# Mutating a nanobody against a yeast bromodomain

The target is the bromodomain of Bromodomain-containing factor 1 from Saccharomyces cerevisiae.

Target sequence: KRLQQAMKFCQSVLKELMAKKHASYNYPFLEPVDPVSMNLPTYFDYVKEPMDLGTIAKKLNDWQYQTMEDFERDVRLVFKNCYTFNPDGTIVNMMGHRLEEVFNSKWADR

Starting nanobody, numbered sequentially along the chain: QVQLQESGGGLVQAGGSLRLSCAASGNIRDLLLLGWYRQAPGKEREFVAAITWDGLTEYADSVKGRFTISRDNAKNTVYLQMNSLKPEDTAVYYCASIIRGYWGQGTQVTVSS

A model of the two together, with the target as the first chain:
């Protein structure tokens, strides 16, 4: 019962992160990074645990999270990977910070 | 589906200028972050410049101050103004929808000394 309410909240947070109103900065994170098509041959040298919002959505739908903390860990991993691969001052890094601010704001309501 | 078509490449003497154009078409979401990469013979493709839908820009250190990226959203066209060209800038230049992994066929830029 409490788990179902917790996962509904996680779904609402994820829906906000993927929402059209954030489209100018959420689009790098919606699907898995494809290093071949994106010409990022060193991506997996830096990022050992790939994660993206689409994958998180599937994991939520498939009940793969046991706690809200497990969900939060994956969301934070999306941003950690972003900062690991994209140095400060780059566009994708700035987009990551903008979207993480949205997450922090929504996550405060838990 | 995104289509990207580069133009404006050619031969130019060192110190000269060229302006590349990239005509883009497709789903607007795929056109939000556009940019330019280049590849010299025997080297890996490298980032040159990017521009967001709303005009935020990023440049590789090697071209900063010499190259300017811009876009005309009404025409779905991205431009790369290349000034103070050096022989090291010789490469095939590719327009890209960066996050989406779409690439043009490239345009050759050759800078002679």
């Amino acid at each position: 019962k409490r788990l179902q309410q917790a996962m509904k909240f996680c779904q609402s947070v994820l829906k906000e992160l993927m929402a059209k109103k954030h489209a100018s900065y959420n689009y790098p994170f919606l699907e898995p990074v494809d290093p071949v098509s994106m010409n990022l041959p060193t991506y997996f040298d830096y990022v050992k645990e790939p994660m993206d919002l689409g994958t998180i959505a599937k994991k939520l739908n498939d009940w793969q999270y046991q706690t809200m903390e497990d969900f939060e860990r994956d969301v934070r991993l999306v941003f950690k990977n972003c900062y690991t691969f994209n140095p400060d001052g780059t566009i994708v890094n700035m987009m990551g910070h903008r979207l993480e601010e949205v997450f922090n704001s929504k996550w405060a309501d838990r | 589906q995104v289509q990207l078509q580069e133009s404006g490449g050619g031969l130019v003497q060192a110190g000269g200028s060229l302006r590349l154009s990239c005509a883009a078409s497709g789903n607007i979401r795929d056109l939000l972050l556009l940019g330019w990469y280049r590849q010299a013979p025997g080297k890996e493709r490298e980032f040159v410049a990017a521009i967001t839908w709303d005009g935020l820009t990023e440049y590789a250190d090697s071209v900063k101050g010499r190259f300017t990226i811009s876009r005309d959203n009404a025409k779905n066209t991205v431009y790369l103004q290349m000034n103070s060209l050096k022989p090291e800038d010789t490469a095939v230049y590719y327009c890209a929808s960066i996050i989406r992994g779409y690439w043009g066929q490239g345009t050759q830029v050759t800078v002679s000394s």

All structures and changes in binding described here were predicted, not measured.

## 1. L32M and I99Y

L32M in CDR1 and I99Y in CDR3 together made a better predicted binder, which became the template. The starting nanobody could not be placed reliably on the target. Now M32 lay against target S24 and Y27, while Y99 nestled among P28, L40 and V92 and hydrogen-bonded to N86. Tyrosine offers both a greasy ring and a polar tip, though either mutation could have driven the gain.

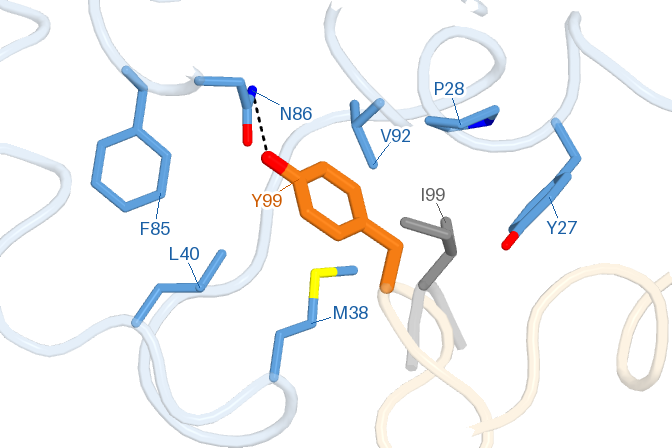
I99Y with target P28, L40, N86 and V92, showing the old side chain in gray, the new in orange and the target in blue. Dashes in these pictures mark polar contacts in a single prediction; the discussion ignores those that don't recur across predictions.

## 2. R100W

R100W in CDR3 gave a poorer predicted binder. The arginine had rested on target Y27 and formed a salt bridge with E31. Tryptophan cannot supply that charge, which may be why the mutant had no dependable placement.

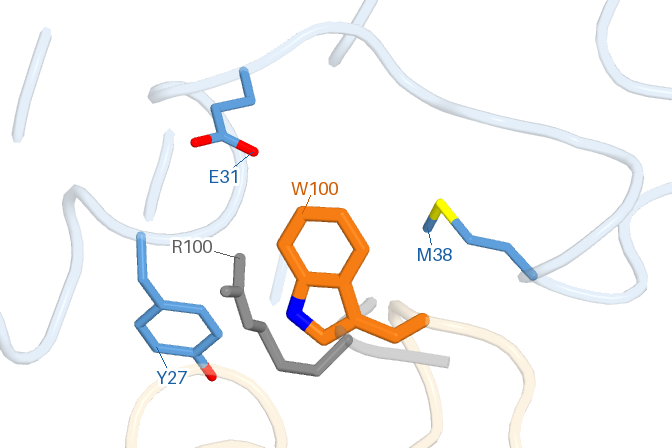
R100W with target Y27, E31 and M38.

## 3. D54Y and E58G

With D54Y and E58G in CDR2, the nanobody was a far poorer predicted binder. D54 had made no consistent contact, but E58 had leaned on target T90 and I91 and hydrogen-bonded to the I91 backbone. Removing that side chain plausibly helped unsettle the complex, although the added tyrosine may also have interfered.

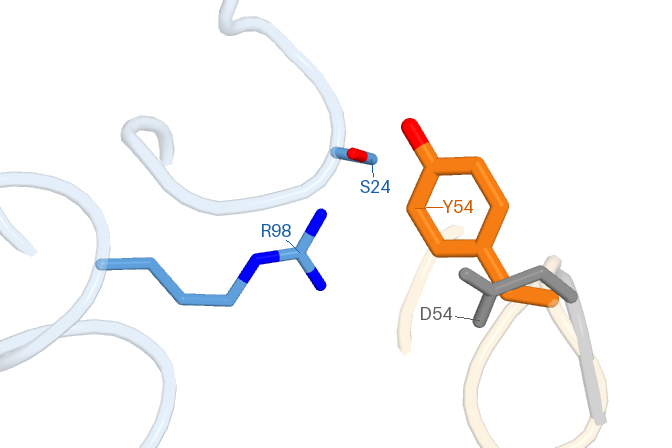
D54Y laid onto the template's pose, with target S24 and R98.

## 4. R29F and T57V

Combining R29F in CDR1 with T57V in CDR2 produced a poorer predicted binder with an uncertain pose. R29 had sat against target L30, and T57 had only grazed I91. Both replacements were more hydrophobic, but the contacts did not reveal which one hurt.

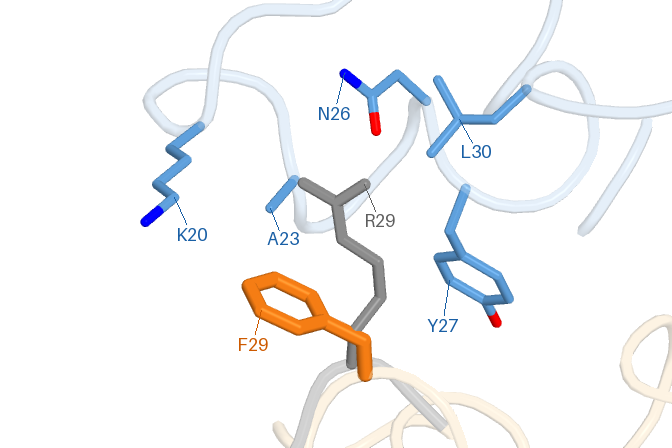
R29F with target K20, Y27 and L30.

## 5. R100F

The CDR3 mutant R100F was a poorer predicted binder. Like tryptophan, phenylalanine gave up the salt bridge to target E31 and left the pose unresolved. An aromatic ring near target Y27 apparently could not replace arginine's charge and hydrogen-bond donors.

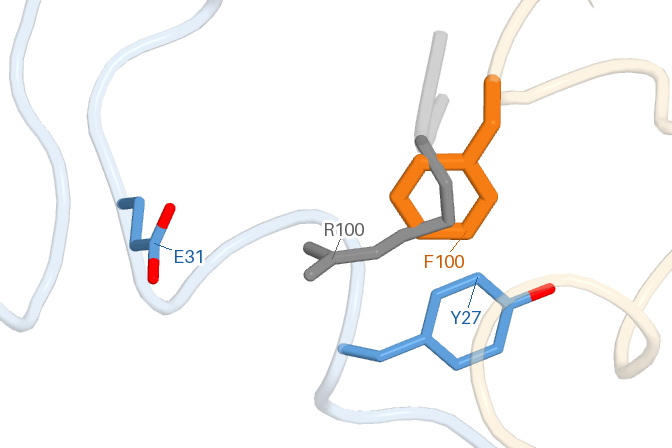
R100F with target Y27 and E31.

## 6. M32L and Y99V

M32L in CDR1 and Y99V in CDR3 yielded a poorer predicted binder. This nearly undid the first mutant, and the pose became unreliable again. Leucine may not reach target S24 and Y27 as methionine did, and valine lacks the ring and hydroxyl that had engaged P28, L40, V92 and N86. The pair left their separate contributions open.

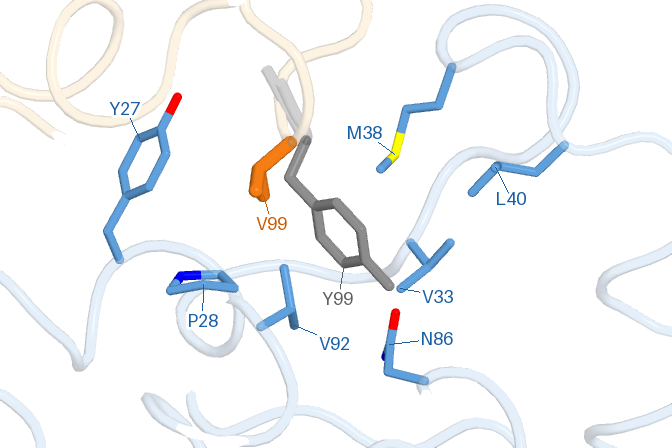
Y99V with target P28, L40, N86 and V92.

## 7. L33P and G101P

A far poorer predicted binder came from L33P in CDR1 and G101P in CDR3. L33 had fitted against target Y27, I91 and M95, whereas G101 merely brushed S37 and M38. Proline restricts the backbone and lacks an amide hydrogen, so either substitution could have distorted its loop. No trustworthy pose emerged.

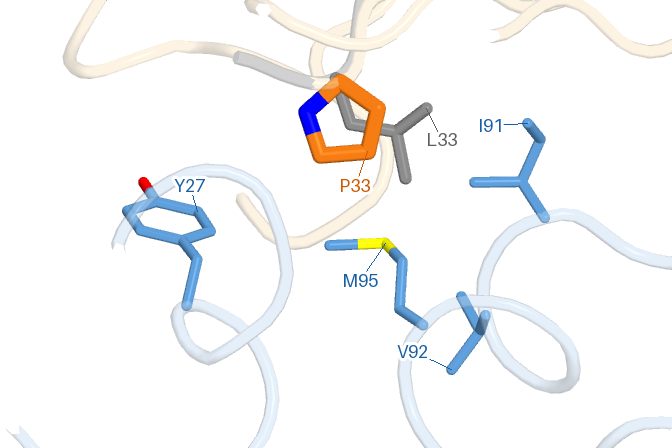
L33P with target Y27, I91, V92 and M95.

## 8. R29D

R29D in CDR1 made a far better predicted binder and became the new template. Where arginine had touched target L30, aspartate formed a salt bridge with target K20. A negative charge probably suits this lysine better than a positive or neutral side chain does. Elsewhere, nanobody S97 gained a hydrogen bond to target Y27, while Y99 lost its bond to target N86, suggesting that bond was dispensable.

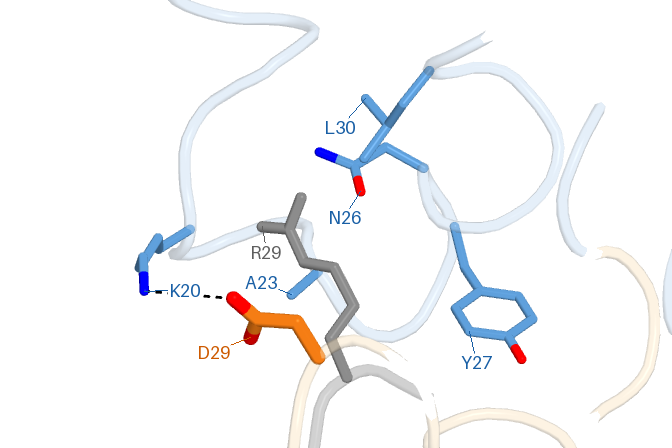
R29D with target K20, Y27 and L30.

## 9. D30L and L33Y

The CDR1 pair D30L and L33Y was a far poorer predicted binder, with no convincing placement. Both original residues had made backbone hydrogen bonds to target Y27, and L33 also contacted the hydrophobic surface of Y27, I91 and M95. Tyrosine may have been too bulky there, or losing the aspartate may have reshaped the loop.

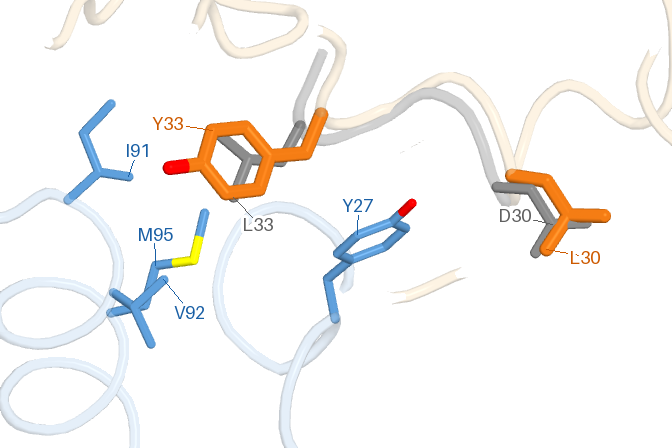
L33Y and D30L with target Y27, I91, V92 and M95.

## 10. E58V and G101A

E58V in CDR2 plus G101A in CDR3 resulted in a far poorer predicted binder whose position was unclear. Valine, like glycine earlier, could not keep E58's hydrogen bond to the target I91 backbone. However, G101, at the fringe near target S37 and M38, had now also changed in two unfavorable pairs, so its flexibility may matter too.

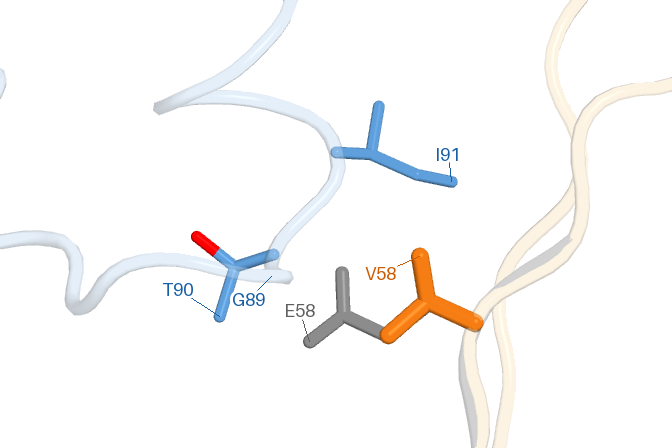
E58V laid onto the template's pose, with target G89, T90 and I91.

## 11. I51V

I51V in CDR2 was about as good a predicted binder as the template, which was kept. Shortening the side chain removed a glancing contact with target I91. Nanobody L33 also lost its backbone hydrogen bond to target Y27, and neither interaction seemed to count for much.

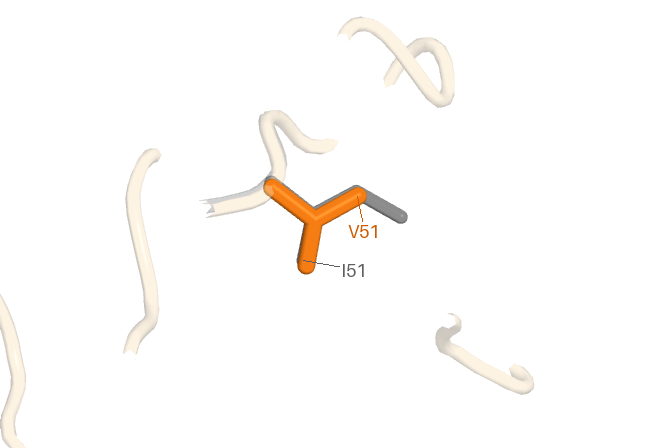
I51V, with no target residue close enough to draw.

## 12. L34M and W53I

Pairing L34M in CDR1 with W53I in CDR2 gave a better predicted binder, and both were carried into the template. Neither leucine nor methionine at 34 made lasting contact with the target. W53 had made none either, and I53 only skimmed target S24, while nanobody L33 lost its backbone bond to target Y27. These contacts did not explain the gain.

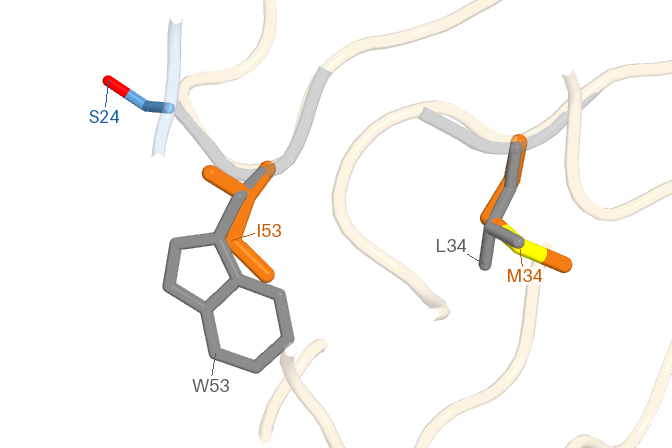
W53I and L34M with target S24.

## 13. L33I and I98M

With L33I in CDR1 and I98M in CDR3, the mutant was a poorer predicted binder. Position 33 stayed against target Y27 but traded I91 for M95. I98's backbone hydrogen bond to Y27 gave way to a faint touch from methionine, and nanobody S97 lost its bond to Y27 too. Nanobody M32 gained a backbone bond to that tyrosine, apparently too little to compensate. Even conservative swaps seemed to disturb the fit here.

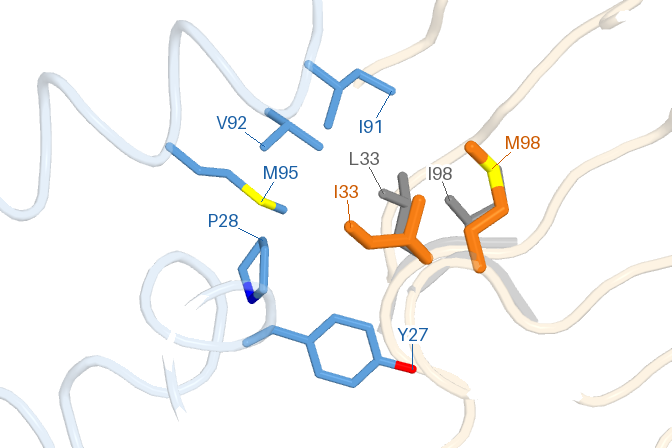
L33I and I98M with target Y27, I91 and M95.

## 14. I51V

On the updated template, I51V again made neither a better nor a poorer predicted binder, and it was not adopted. The marginal contact with target I91 disappeared as before, supporting the idea that this CDR2 position contributed little directly.

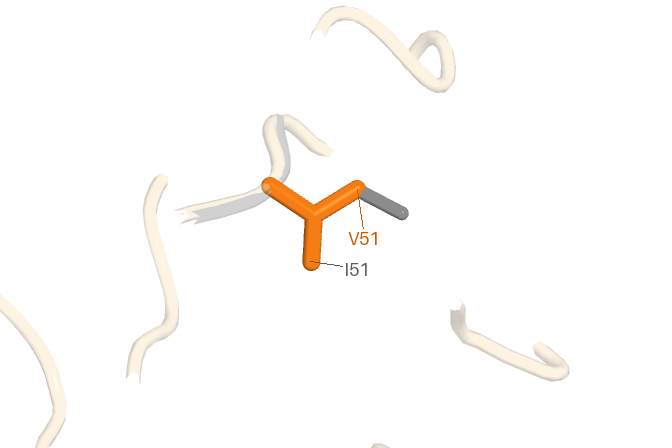
I51V, with no target residue near enough to show.

## 15. T52R

T52R in CDR2 made the nanobody a far poorer predicted binder. Threonine had tucked against I91 on a target helix, and with arginine the complex could not be modelled with confidence. A long, charged side chain probably fitted badly beside that hydrophobic residue.

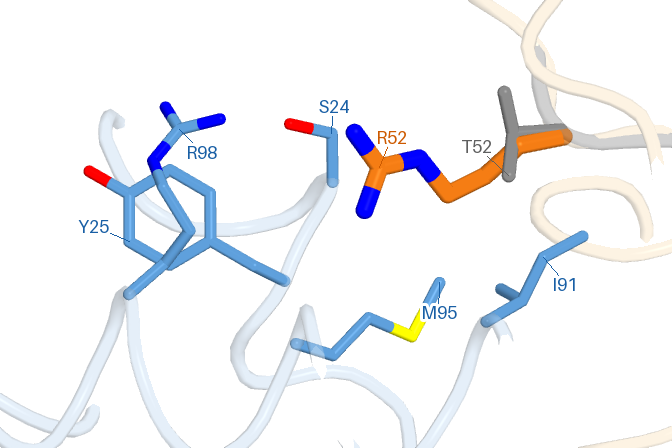
T52R laid onto the template's pose, with target I91, M95 and R98.

## 16. Y99N

Y99N in CDR3 was a far poorer predicted binder. Tyrosine had spanned target P28, L40 and V92, but asparagine reached only P28. A new contact between nanobody framework R45 and target N39 did not make up the difference. This single mutation suggested that the pocket needs a large, largely nonpolar side chain, consistent with the weaker designs carrying isoleucine or valine.

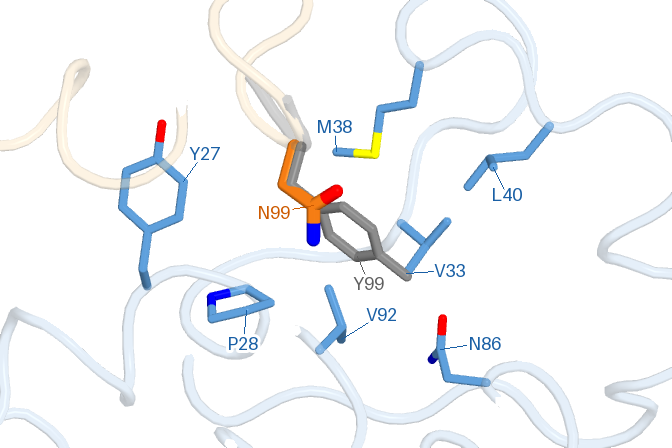
Y99N with target P28, L40 and V92.

## What this target wants

The best design was mutant 12, carrying R29D, L32M, L34M, W53I and I99Y. It was a far better predicted binder than the starting nanobody, although its modelled interface was only moderately confident.

Final sequence: QVQLQESGGGLVQAGGSLRLSCAASGNIDDLMLMGWYRQAPGKEREFVAAITIDGLTEYADSVKGRFTISRDNAKNTVYLQMNSLKPEDTAVYYCASIYRGYWGQGTQVTVSS

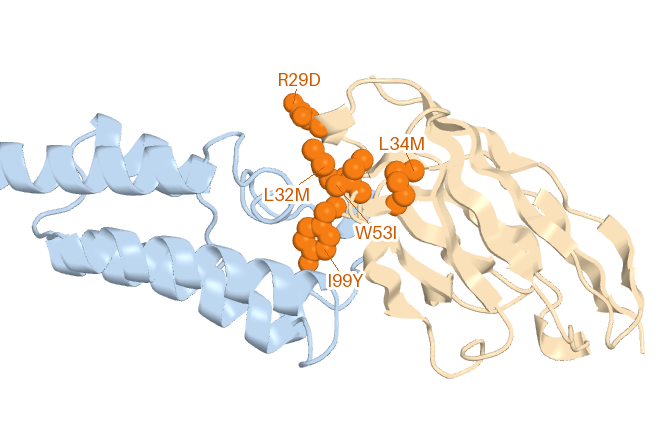
The final complex, with the target in pale blue, the nanobody in pale orange and the changed side chains as orange spheres.

The predictions favor a binder that surrounds the target's loop residue Y27. Nanobody M32, L33 and R100 lay against it, S97 hydrogen-bonded to it, and D30, I98 and R100 made hydrogen bonds with it involving backbone atoms. Target I91 was a second hub, contacted by nanobody L33, T52, L56 and E58. L56 also reached target M94, while framework W103 met target S37 and N39.

The clearest predicted preferences are an acid at nanobody position 29 facing target K20, tyrosine at 99 filling the pocket of target P28, L40 and V92, a compact threonine at 52, and arginine rather than an aromatic at 100. Paired mutations argue more tentatively for methionine at 32, leucine at 33, isoleucine at 98, glycine at 101, and glutamate at 58 to bond with the target I91 backbone. Position 51 accepts isoleucine or valine. The predictions discourage shrinking Y99, crowding target I91 with bulk or charge, and placing prolines in the contacting loops.